A binder for this site on the UPF0201 protein MsAg5_12530, from unclassified Methanosarcinaceae, faced a mixed chemical problem. Prolines and small hydrophobic side chains lay among charged groups, across loops and helices, and burying the former risked stripping water from the latter.

The target sequence was: MDFKTASSSKYNVTFSAPVFPTENPDKVKRALLNLINYGRPNSDSLVADADVVCIDLNGQIPNRALMVSGGTELLSGVHYLIRKEEIIDTTKTALLNGVVESESEIHVFLNKQVAYVKRLNFPADEEPLGSIEIEIKAESMDALLRIVDWLAPPTKDGVALFELKAEEL

The starting design, a 70-residue minibinder with two helices, was: QSFDFDLDDPEDRKKYRKFFKKLRKFFKKYRKKFRKLAKKGKKSRRERRRLRILEYQLIWMSEDMDDFLR

Predicted structure:
Amino acid sequence: MDFKTASSSKYNVTFSAPVFPTENPDKVKRALLNLINYGRPNSDSLVADADVVCIDLNGQIPNRALMVSGGTELLSGVHYLIRKEEIIDTTKTALLNGVVESESEIHVFLNKQVAYVKRLNFPADEEPLGSIEIEIKAESMDALLRIVDWLAPPTKDGVALFELKAEEL
Amino acid sequence: QSFDFDLDDPEDRKKYRKFFKKLRKFFKKYRKKFRKLAKKGKKSRRERRRLRILEYQLIWMSEDMDDFLR
């Protein structure tokens, strides 16, 4: 079927972040792209500054939202950071807590200020300036749970027992 | 002003004052937590991580407030 090659994505990944009235939008954009492009040289960025969508929320607080959508490639930086910071088990908890089973979706939140310095933190409480949100939509719950195993596989003493390849999603 | 707020509109001014008051309350709360944790002698790995996160949050909020109030 020809439509299969045109729309074969099993996953839709959206990064978003609110911009509050006191915040510099360029700093919020940098925090977002630090995660997406992590581990890539500047000449090989996955998402450029100009590719970030800015939505004006006209008279609301927050007054803007930044968004990037794409496939699982947007998660490659986060995948690396989870291991670099040795937070696989913490990440699994955050992912599973964010599951919306009826929609085959995960919603997970990351600290904007921590992302600005190229690190990961899953906020425990509501952040006064909001959070980066990663929304992962999968074609099925089985596909969604493969993403969980890819990002946060089972561990022994904090070390992953196996590593899925991105191609296996 | 670089935001979409119209500060001449009374409703926008009210929203802004409420937001700023809430933000200052959170800044004071985080500053107290930071100072309390920083005074502690020996810290676990988890406590050192929390201290770094509080520092990042305070710097971000402090820089934004300074820029906005200037």

All structures and outcomes were computed rather than measured, each effect coming from a comparison of how predicted interfaces were rated. Every trial made replacements in the best binder so far, called the parent, and they were carried forward only if the variant ranked better.

Trial 1 combined p.Tyr16Phe and p.Tyr56Asn. Tyr16, in the binder's first helix, had no steady target contact, while Tyr56, in the second, lay against target Gln113, Val114 and Val117. The variant ranked far worse, and no reliable placement on the target emerged. Asparagine may have been too short to cover that helical surface, although the two replacements were not tested separately.

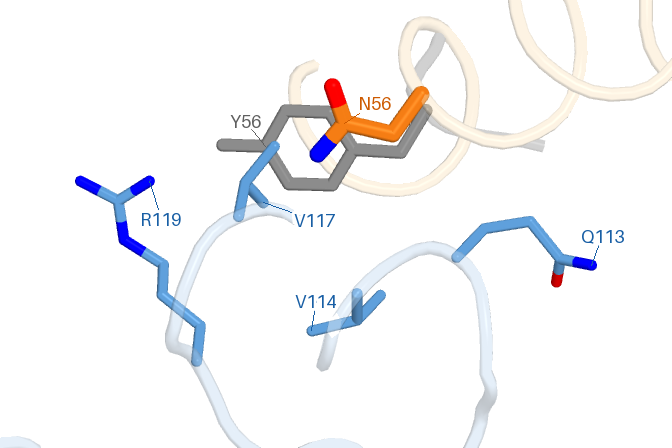
The p.Tyr56Asn site, with the old side chain gray, the new one orange, and target Gln113, Val114, Val117 and Arg119 blue. Dashes in these pictures mark polar contacts in a single prediction; the text follows the consensus of the predictions, so the two can differ.

Trial 2 made p.Lys15Ile and p.Ile53Leu. Lys15 had hydrogen-bonded to the backbone of target Gly59, and Ile53 had rested on target Val114 and Asn121. This pair ranked far worse. Ile15 touched target Ile61 instead, Leu53 kept only Asn121, and binder Gln57 lost its packing against target Gln113. Either the missing hydrogen bond or leucine's different branching could have been responsible.

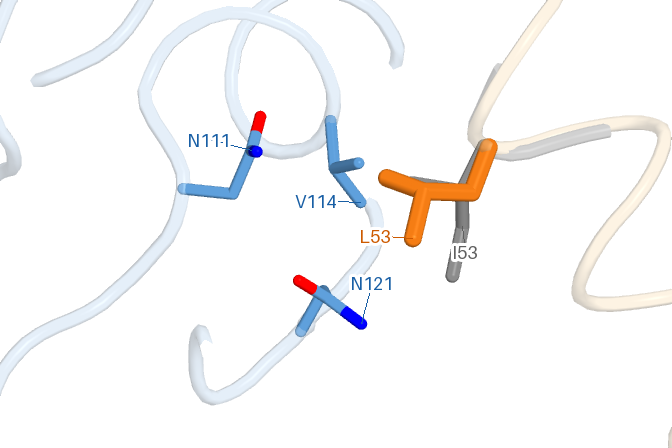
The p.Ile53Leu site with target Asn111, Val114 and Asn121.

Trial 3 paired p.Lys15Trp, again at the partner of target Gly59, with p.Arg49Ile. Arg49, in the second helix, had formed a salt bridge with target Glu85 and a hydrogen bond to the backbone of target Leu120. The result ranked far worse than the parent. Trp15 leaned on target Ile61, and Ile49 found no steady partner. Together with trial 2, this suggested that a bulky hydrophobic residue suited position 15 poorly.

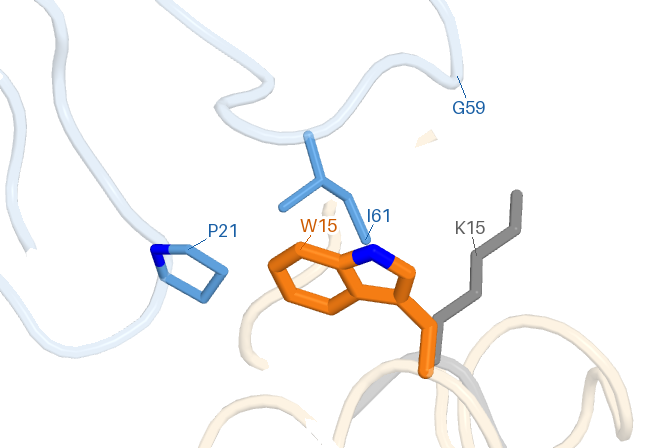
The p.Lys15Trp site with target Pro21, Gly59 and Ile61.

Trial 4 introduced p.Phe3Tyr, p.Phe5Tyr, p.Leu23Asp and p.Arg49Thr. Both phenylalanines, in the binder's opening loop, had touched target Pro21, with Phe5 also reaching Gly59. Leu23 had met target Thr22 and Leu129, and Arg49 target Glu85 and Leu120. The ranking hardly moved. Both tyrosines and Asp23 only grazed the target and Thr49 had no steady contact, but binder Met61 settled on target Leu129, perhaps compensating. The bonds made by Arg49 thus seemed dispensable.

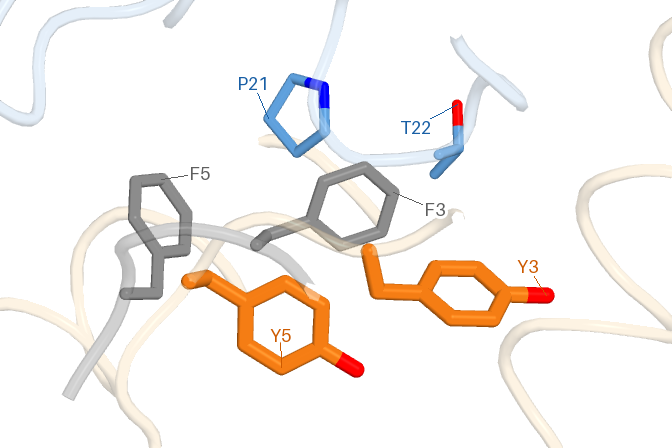
The p.Phe3Tyr and p.Phe5Tyr sites with target Pro21 and Thr22, the old binder overlaid on the new pose.

Trial 5 made p.Asp12Gln and p.Trp60Tyr. Asp12, in the first helix, had lacked a steady partner. Trp60, in the second, had hydrogen-bonded to target Glu23 and nestled among Glu23, Lys27, Val28, Gln113 and Tyr116. The variant ranked better and became the parent. Tyr60 kept the hydrogen bond and exchanged target Val28 for Leu129, while Gln12 brushed target Gly59. Tyrosine, like tryptophan, offers a ring and a hydrogen-bond donor, which probably explained its fit, but the gain could have come from either replacement.

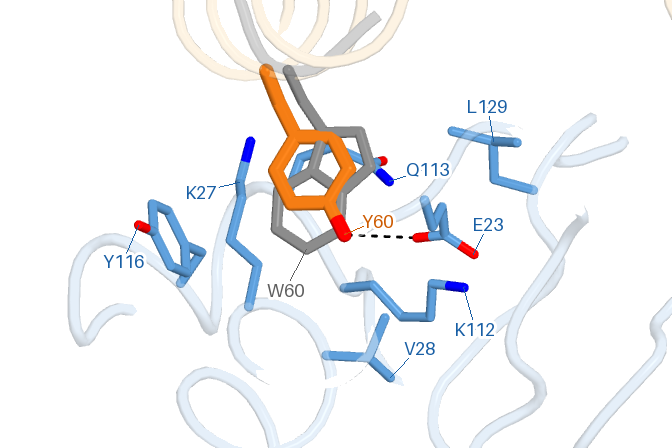
The p.Trp60Tyr site with target Glu23, Lys27, Val28, Gln113, Tyr116 and Leu129.

Trial 6 combined p.Phe26Ala, p.Phe34Tyr, p.Ile53Thr and p.Tyr60Trp. Phe26 had covered target Glu126 and Pro128, Phe34 had no steady contact, Ile53 had met target Val114 and Asn121, and Tyr60 had filled the pocket by target Glu23. The design ranked level with its parent. Ala26 retained Pro128, Tyr34 remained unengaged, Trp60 recovered its earlier contacts, and binder Tyr30 gained a hydrogen bond to target Glu127. Thr53 kept Val114, possibly because threonine, like isoleucine and unlike leucine, branches next to the backbone.

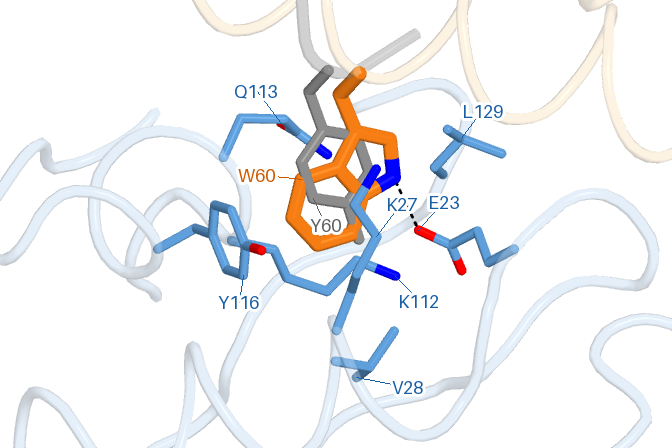
The p.Tyr60Trp site with target Glu23, Lys27, Val28, Gln113, Tyr116 and Leu129.

Trial 7 altered the second helix with p.Arg45Gln, p.Gln57Asn, p.Asp64Asn and p.Phe68Met. Arg45 and Asp64 had formed salt bridges with target Glu86 and Lys27, respectively. Gln57 had touched target Gln113 and hydrogen-bonded to Glu127, and both Asp64 and Phe68 had met target Thr22. A far worse ranking followed. Gln45 and Met68 disengaged and Asn57 scarcely reached the target, though Asn64 bonded to the backbone of target Glu23. Binder Tyr60 also lost target Lys27 and Tyr116, so several losses probably added up.

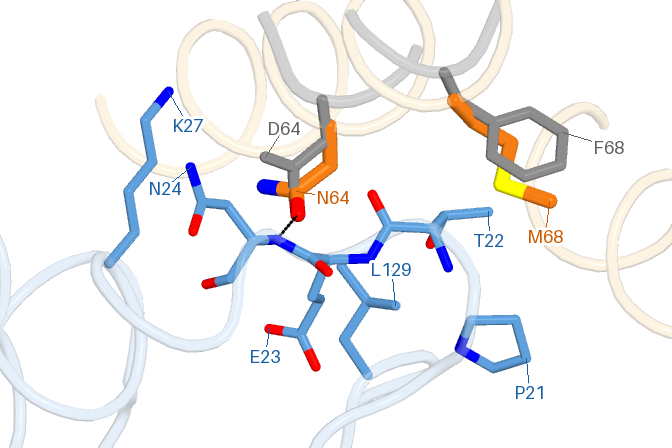
The p.Asp64Asn and p.Phe68Met sites with target Thr22, Glu23 and Lys27.

Trial 8 introduced p.Phe26Ile, p.Arg49Tyr, p.Tyr56Ser and p.Met61Arg. Phe26 had covered target Glu126 and Pro128, and Arg49 had bonded to the backbone of target Leu120. Tyr56 had lain across target Val114, Val117 and Arg119, hydrogen-bonding to the last, while Met61 had grazed target Pro128 and Leu129. The variant ranked far worse and could not be placed with confidence. A short side chain at 56 was again a suspect, as was a new charge beside a hydrophobic patch.

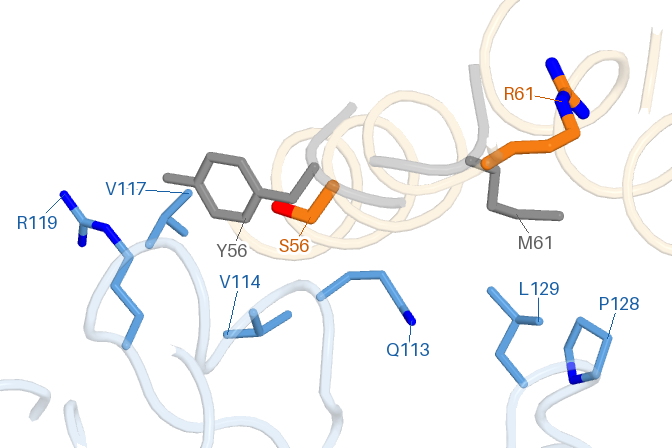
The p.Tyr56Ser and p.Met61Arg sites with target Val114, Val117, Arg119, Pro128 and Leu129, the variant overlaid on the parent's pose.

Trial 9 made p.Arg52Tyr and p.Tyr60Gln. Arg52 had sat near the like charge of target Arg119, and Tyr60 among target Glu23, Lys27, Gln113, Tyr116 and Leu129. These replacements ranked far worse, leaving the arrangement of the complex uncertain. Glutamine can donate a hydrogen bond but lacks a broad flat face, so losing the ring at 60 was the likelier cause.

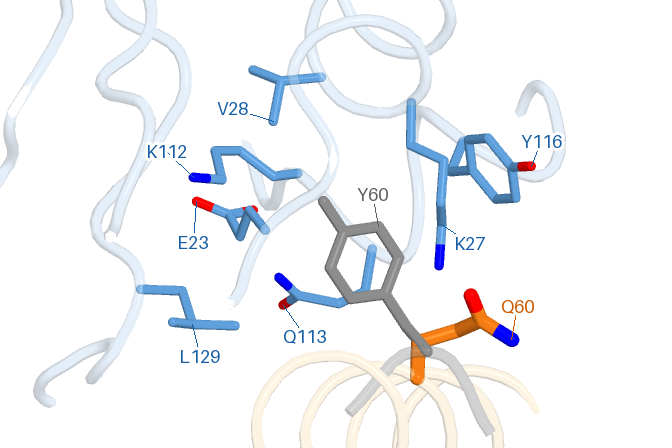
The p.Tyr60Gln site with target Glu23, Lys27, Gln113 and Tyr116, the variant overlaid on the parent's pose.

Trial 10 combined p.Phe26Glu, p.Tyr56Glu, p.Tyr60Trp and p.Asp64Val. On the target, Phe26 had touched Glu126 and Pro128, Tyr56 the Val114, Val117 and Arg119 patch, Tyr60 the Glu23 pocket, and Asp64 Thr22 and Lys27. The ranking was essentially unchanged. Glu26 kept target Pro128, Glu56 lay on target Gln113 and Val117, and Trp60 refilled the pocket. Val64 met target Thr22 and Glu23, with a backbone hydrogen bond to Thr22. Glutamate's longer chain may have supplied packing at 56 that asparagine and serine could not.

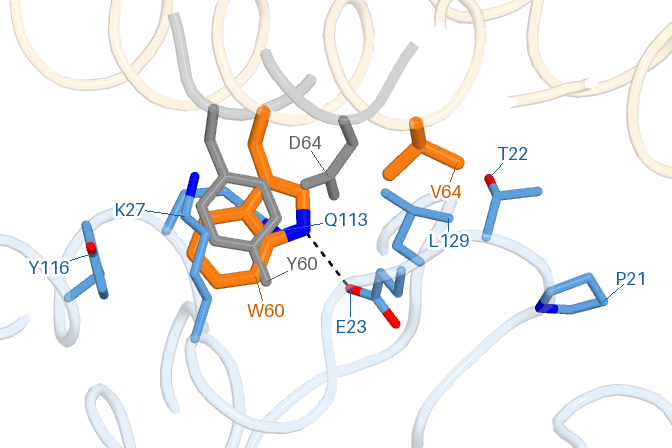
The p.Tyr60Trp and p.Asp64Val sites with target Thr22, Glu23, Lys27, Gln113 and Tyr116.

Trial 11 made p.Tyr16Ile, p.Phe19Thr, p.Leu23Phe and p.Gln57Met. In this parent, Tyr16 touched target Pro21 and Ile61, and Phe19 sat among target Phe20, Pro21, Thr22, Ile61 and Leu129. Leu23 met target Thr22, Pro128 and Leu129, and Gln57 target Gln113 and Glu127. The design ranked far worse, with no dependable pose. Threonine probably could not fill the space where Phe19 had joined three target loops, though the other replacements may have contributed.

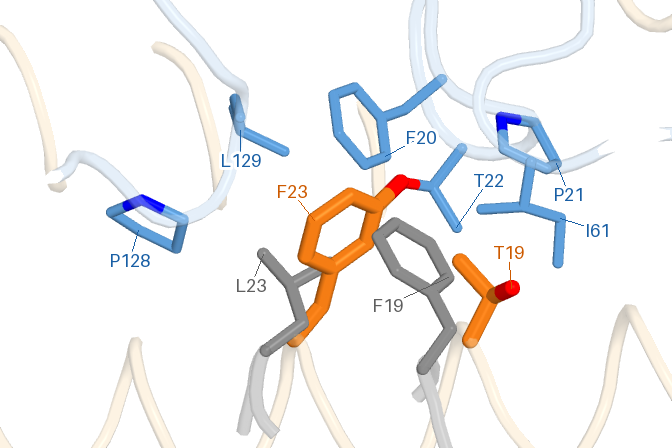
The p.Phe19Thr and p.Leu23Phe sites with target Phe20, Pro21, Thr22, Ile61, Pro128 and Leu129.

Trial 12 introduced p.Tyr16Phe, p.Arg52Phe, p.Ile53Val and p.Tyr60Trp. On the target, Tyr16 had touched Pro21 and Ile61, Arg52 had faced Arg119, Ile53 had met Val114 and Asn121, and Tyr60 had occupied the Glu23 pocket. This combination ranked better, and all four replacements were carried forward. Phe16 rested on target Pro21 and Thr22, Val53 kept both partners, and Trp60 regained target Val28. Phe52 spread over target Val114, Val117 and Arg119. Exchanging charge repulsion for packing was a plausible source of the gain, but no variant isolated it.

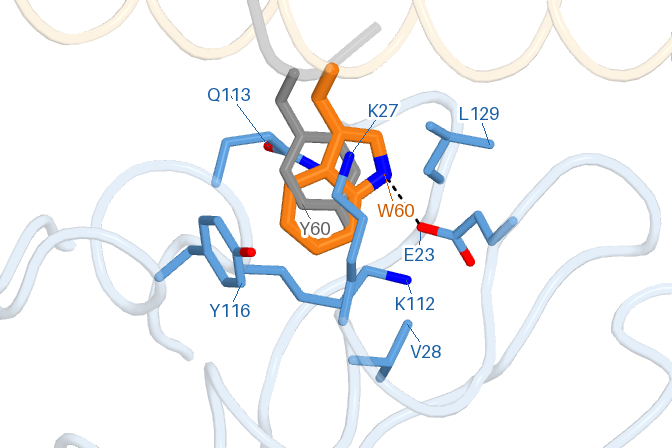
The p.Tyr60Trp site with target Glu23, Lys27, Val28, Gln113, Tyr116 and Leu129.

Trial 13 made p.Arg17Leu and p.Lys29Glu at first-helix positions without steady target contacts. The variant ranked about the same. Neither new residue engaged the target, which probably explained the tolerance, although binder Phe26 lost target Glu126 and binder Arg50 lost its salt bridge with target Asp125.

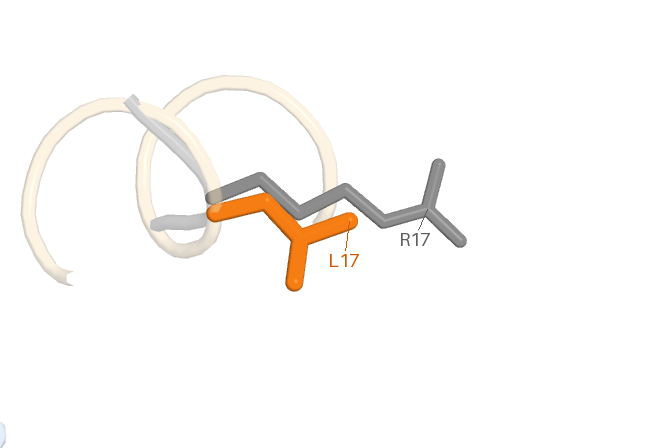
The p.Arg17Leu site, with no target residue near enough to be drawn.

Trial 14 paired p.Phe16Arg with p.Phe26Tyr. Phe16 had rested on target Pro21 and Thr22, and Phe26 on target Glu126 and Pro128. No real difference in rank appeared. Arg16 merely brushed target Ile61, while Tyr26 kept Pro128 and hydrogen-bonded to Glu126. Binder Tyr30 lost its bond to that glutamate's backbone, so gains and losses may have cancelled.

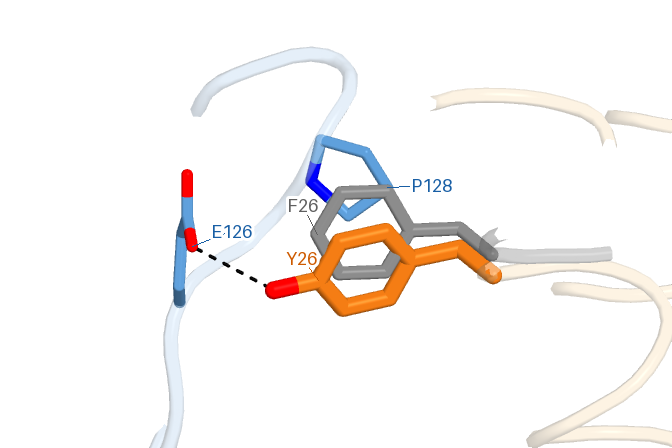
The p.Phe26Tyr site with target Glu126 and Pro128.

Trial 15 made p.Gln12Tyr and p.Arg49Lys. Gln12 had lain against target Gly59, and Arg49 had formed a salt bridge with target Glu85. The design ranked alongside the parent. Tyr12 added target Ile61 as binder Phe5 lost it, and Lys49 only grazed target Ile87. The new ring seemed to redistribute packing more than increase it.

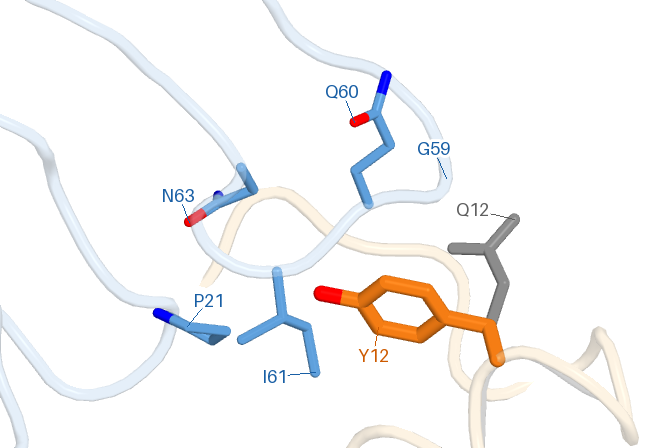
The p.Gln12Tyr site with target Pro21, Gly59, Gln60, Ile61 and Asn63.

Trial 16 combined p.Phe5Met and p.Arg45Lys. Phe5 had touched target Gly59 and Ile61, and Arg45 had bonded to the backbone of target Glu85. The ranking held steady. Met5 met target Pro21 and Ile61, and Lys45 formed a salt bridge with target Glu86. Preserving hydrophobicity at one position and positive charge at the other apparently sufficed.

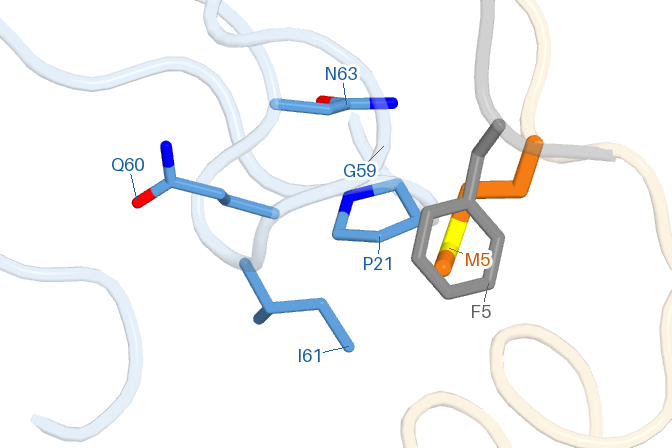
The p.Phe5Met site with target Pro21, Gly59, Gln60, Ile61 and Asn63.

Trial 17 introduced p.Phe3Ser, p.Lys15Gly, p.Phe19Asn and p.Phe52Tyr. Phe3 had touched target Pro21, Lys15 had skimmed target Gly59 to Ile61, Phe19 had joined the three target loops, and Phe52 had covered target Val114, Val117 and Arg119. The variant ranked worse. Ser3 disengaged, Gly15 grazed target Ile61, and Asn19 retained only that residue. Tyr52 lost Val117 but hydrogen-bonded to Arg119. Reduced hydrophobic burial at 19 was a likely cause, and glycine may also have loosened the helix.

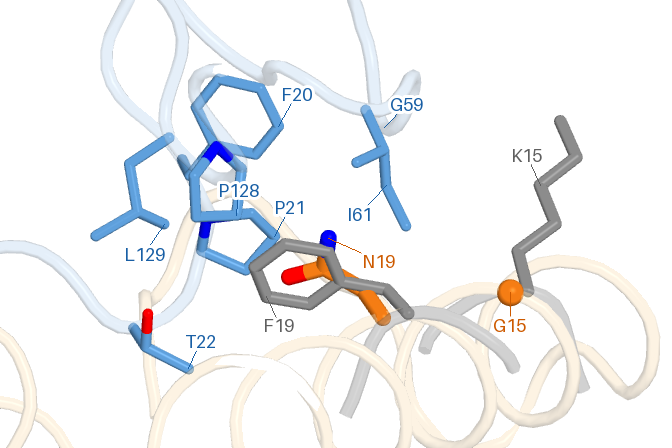
The p.Phe19Asn and p.Lys15Gly sites with target Phe20, Pro21, Thr22, Gly59, Ile61 and Leu129.

The best design overall came from trial 12. It ranked better than the start, had a confidently predicted interface, and carried p.Asp12Gln, p.Tyr16Phe, p.Arg52Phe and p.Ile53Val, with position 60 back at tryptophan.

Its sequence was: QSFDFDLDDPEQRKKFRKFFKKLRKFFKKYRKKFRKLAKKGKKSRRERRRLFVLEYQLIWMSEDMDDFLR

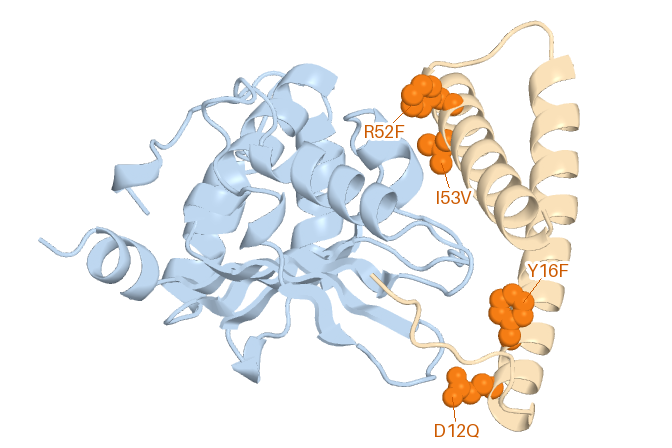
The final complex, with the target pale blue, the binder pale orange, and side chains that differ from the start as orange spheres.

Because replacements always came in groups, the lessons for single positions remained inferences. The predictions favored two aromatic anchors on the binder: phenylalanine at 19, among target Pro21, Ile61 and Leu129, and tryptophan or tyrosine at 60, hydrogen-bonding to target Glu23. Along the target surface from Gln113 to Asn121, they favored phenylalanine at binder position 52, a residue branched next to the backbone at 53, a side chain at 56 long enough to reach target Val117, and the original glutamine at 57.

Binder positions 5, 17, 26 and 29 tolerated change, and individual salt bridges often appeared expendable. The predictions went against designs with a small polar residue at 19 or 56, no ring at 60, leucine at 53, a bulky hydrophobic residue or glycine in place of Lys15, or several polar contacts stripped from the second helix at once.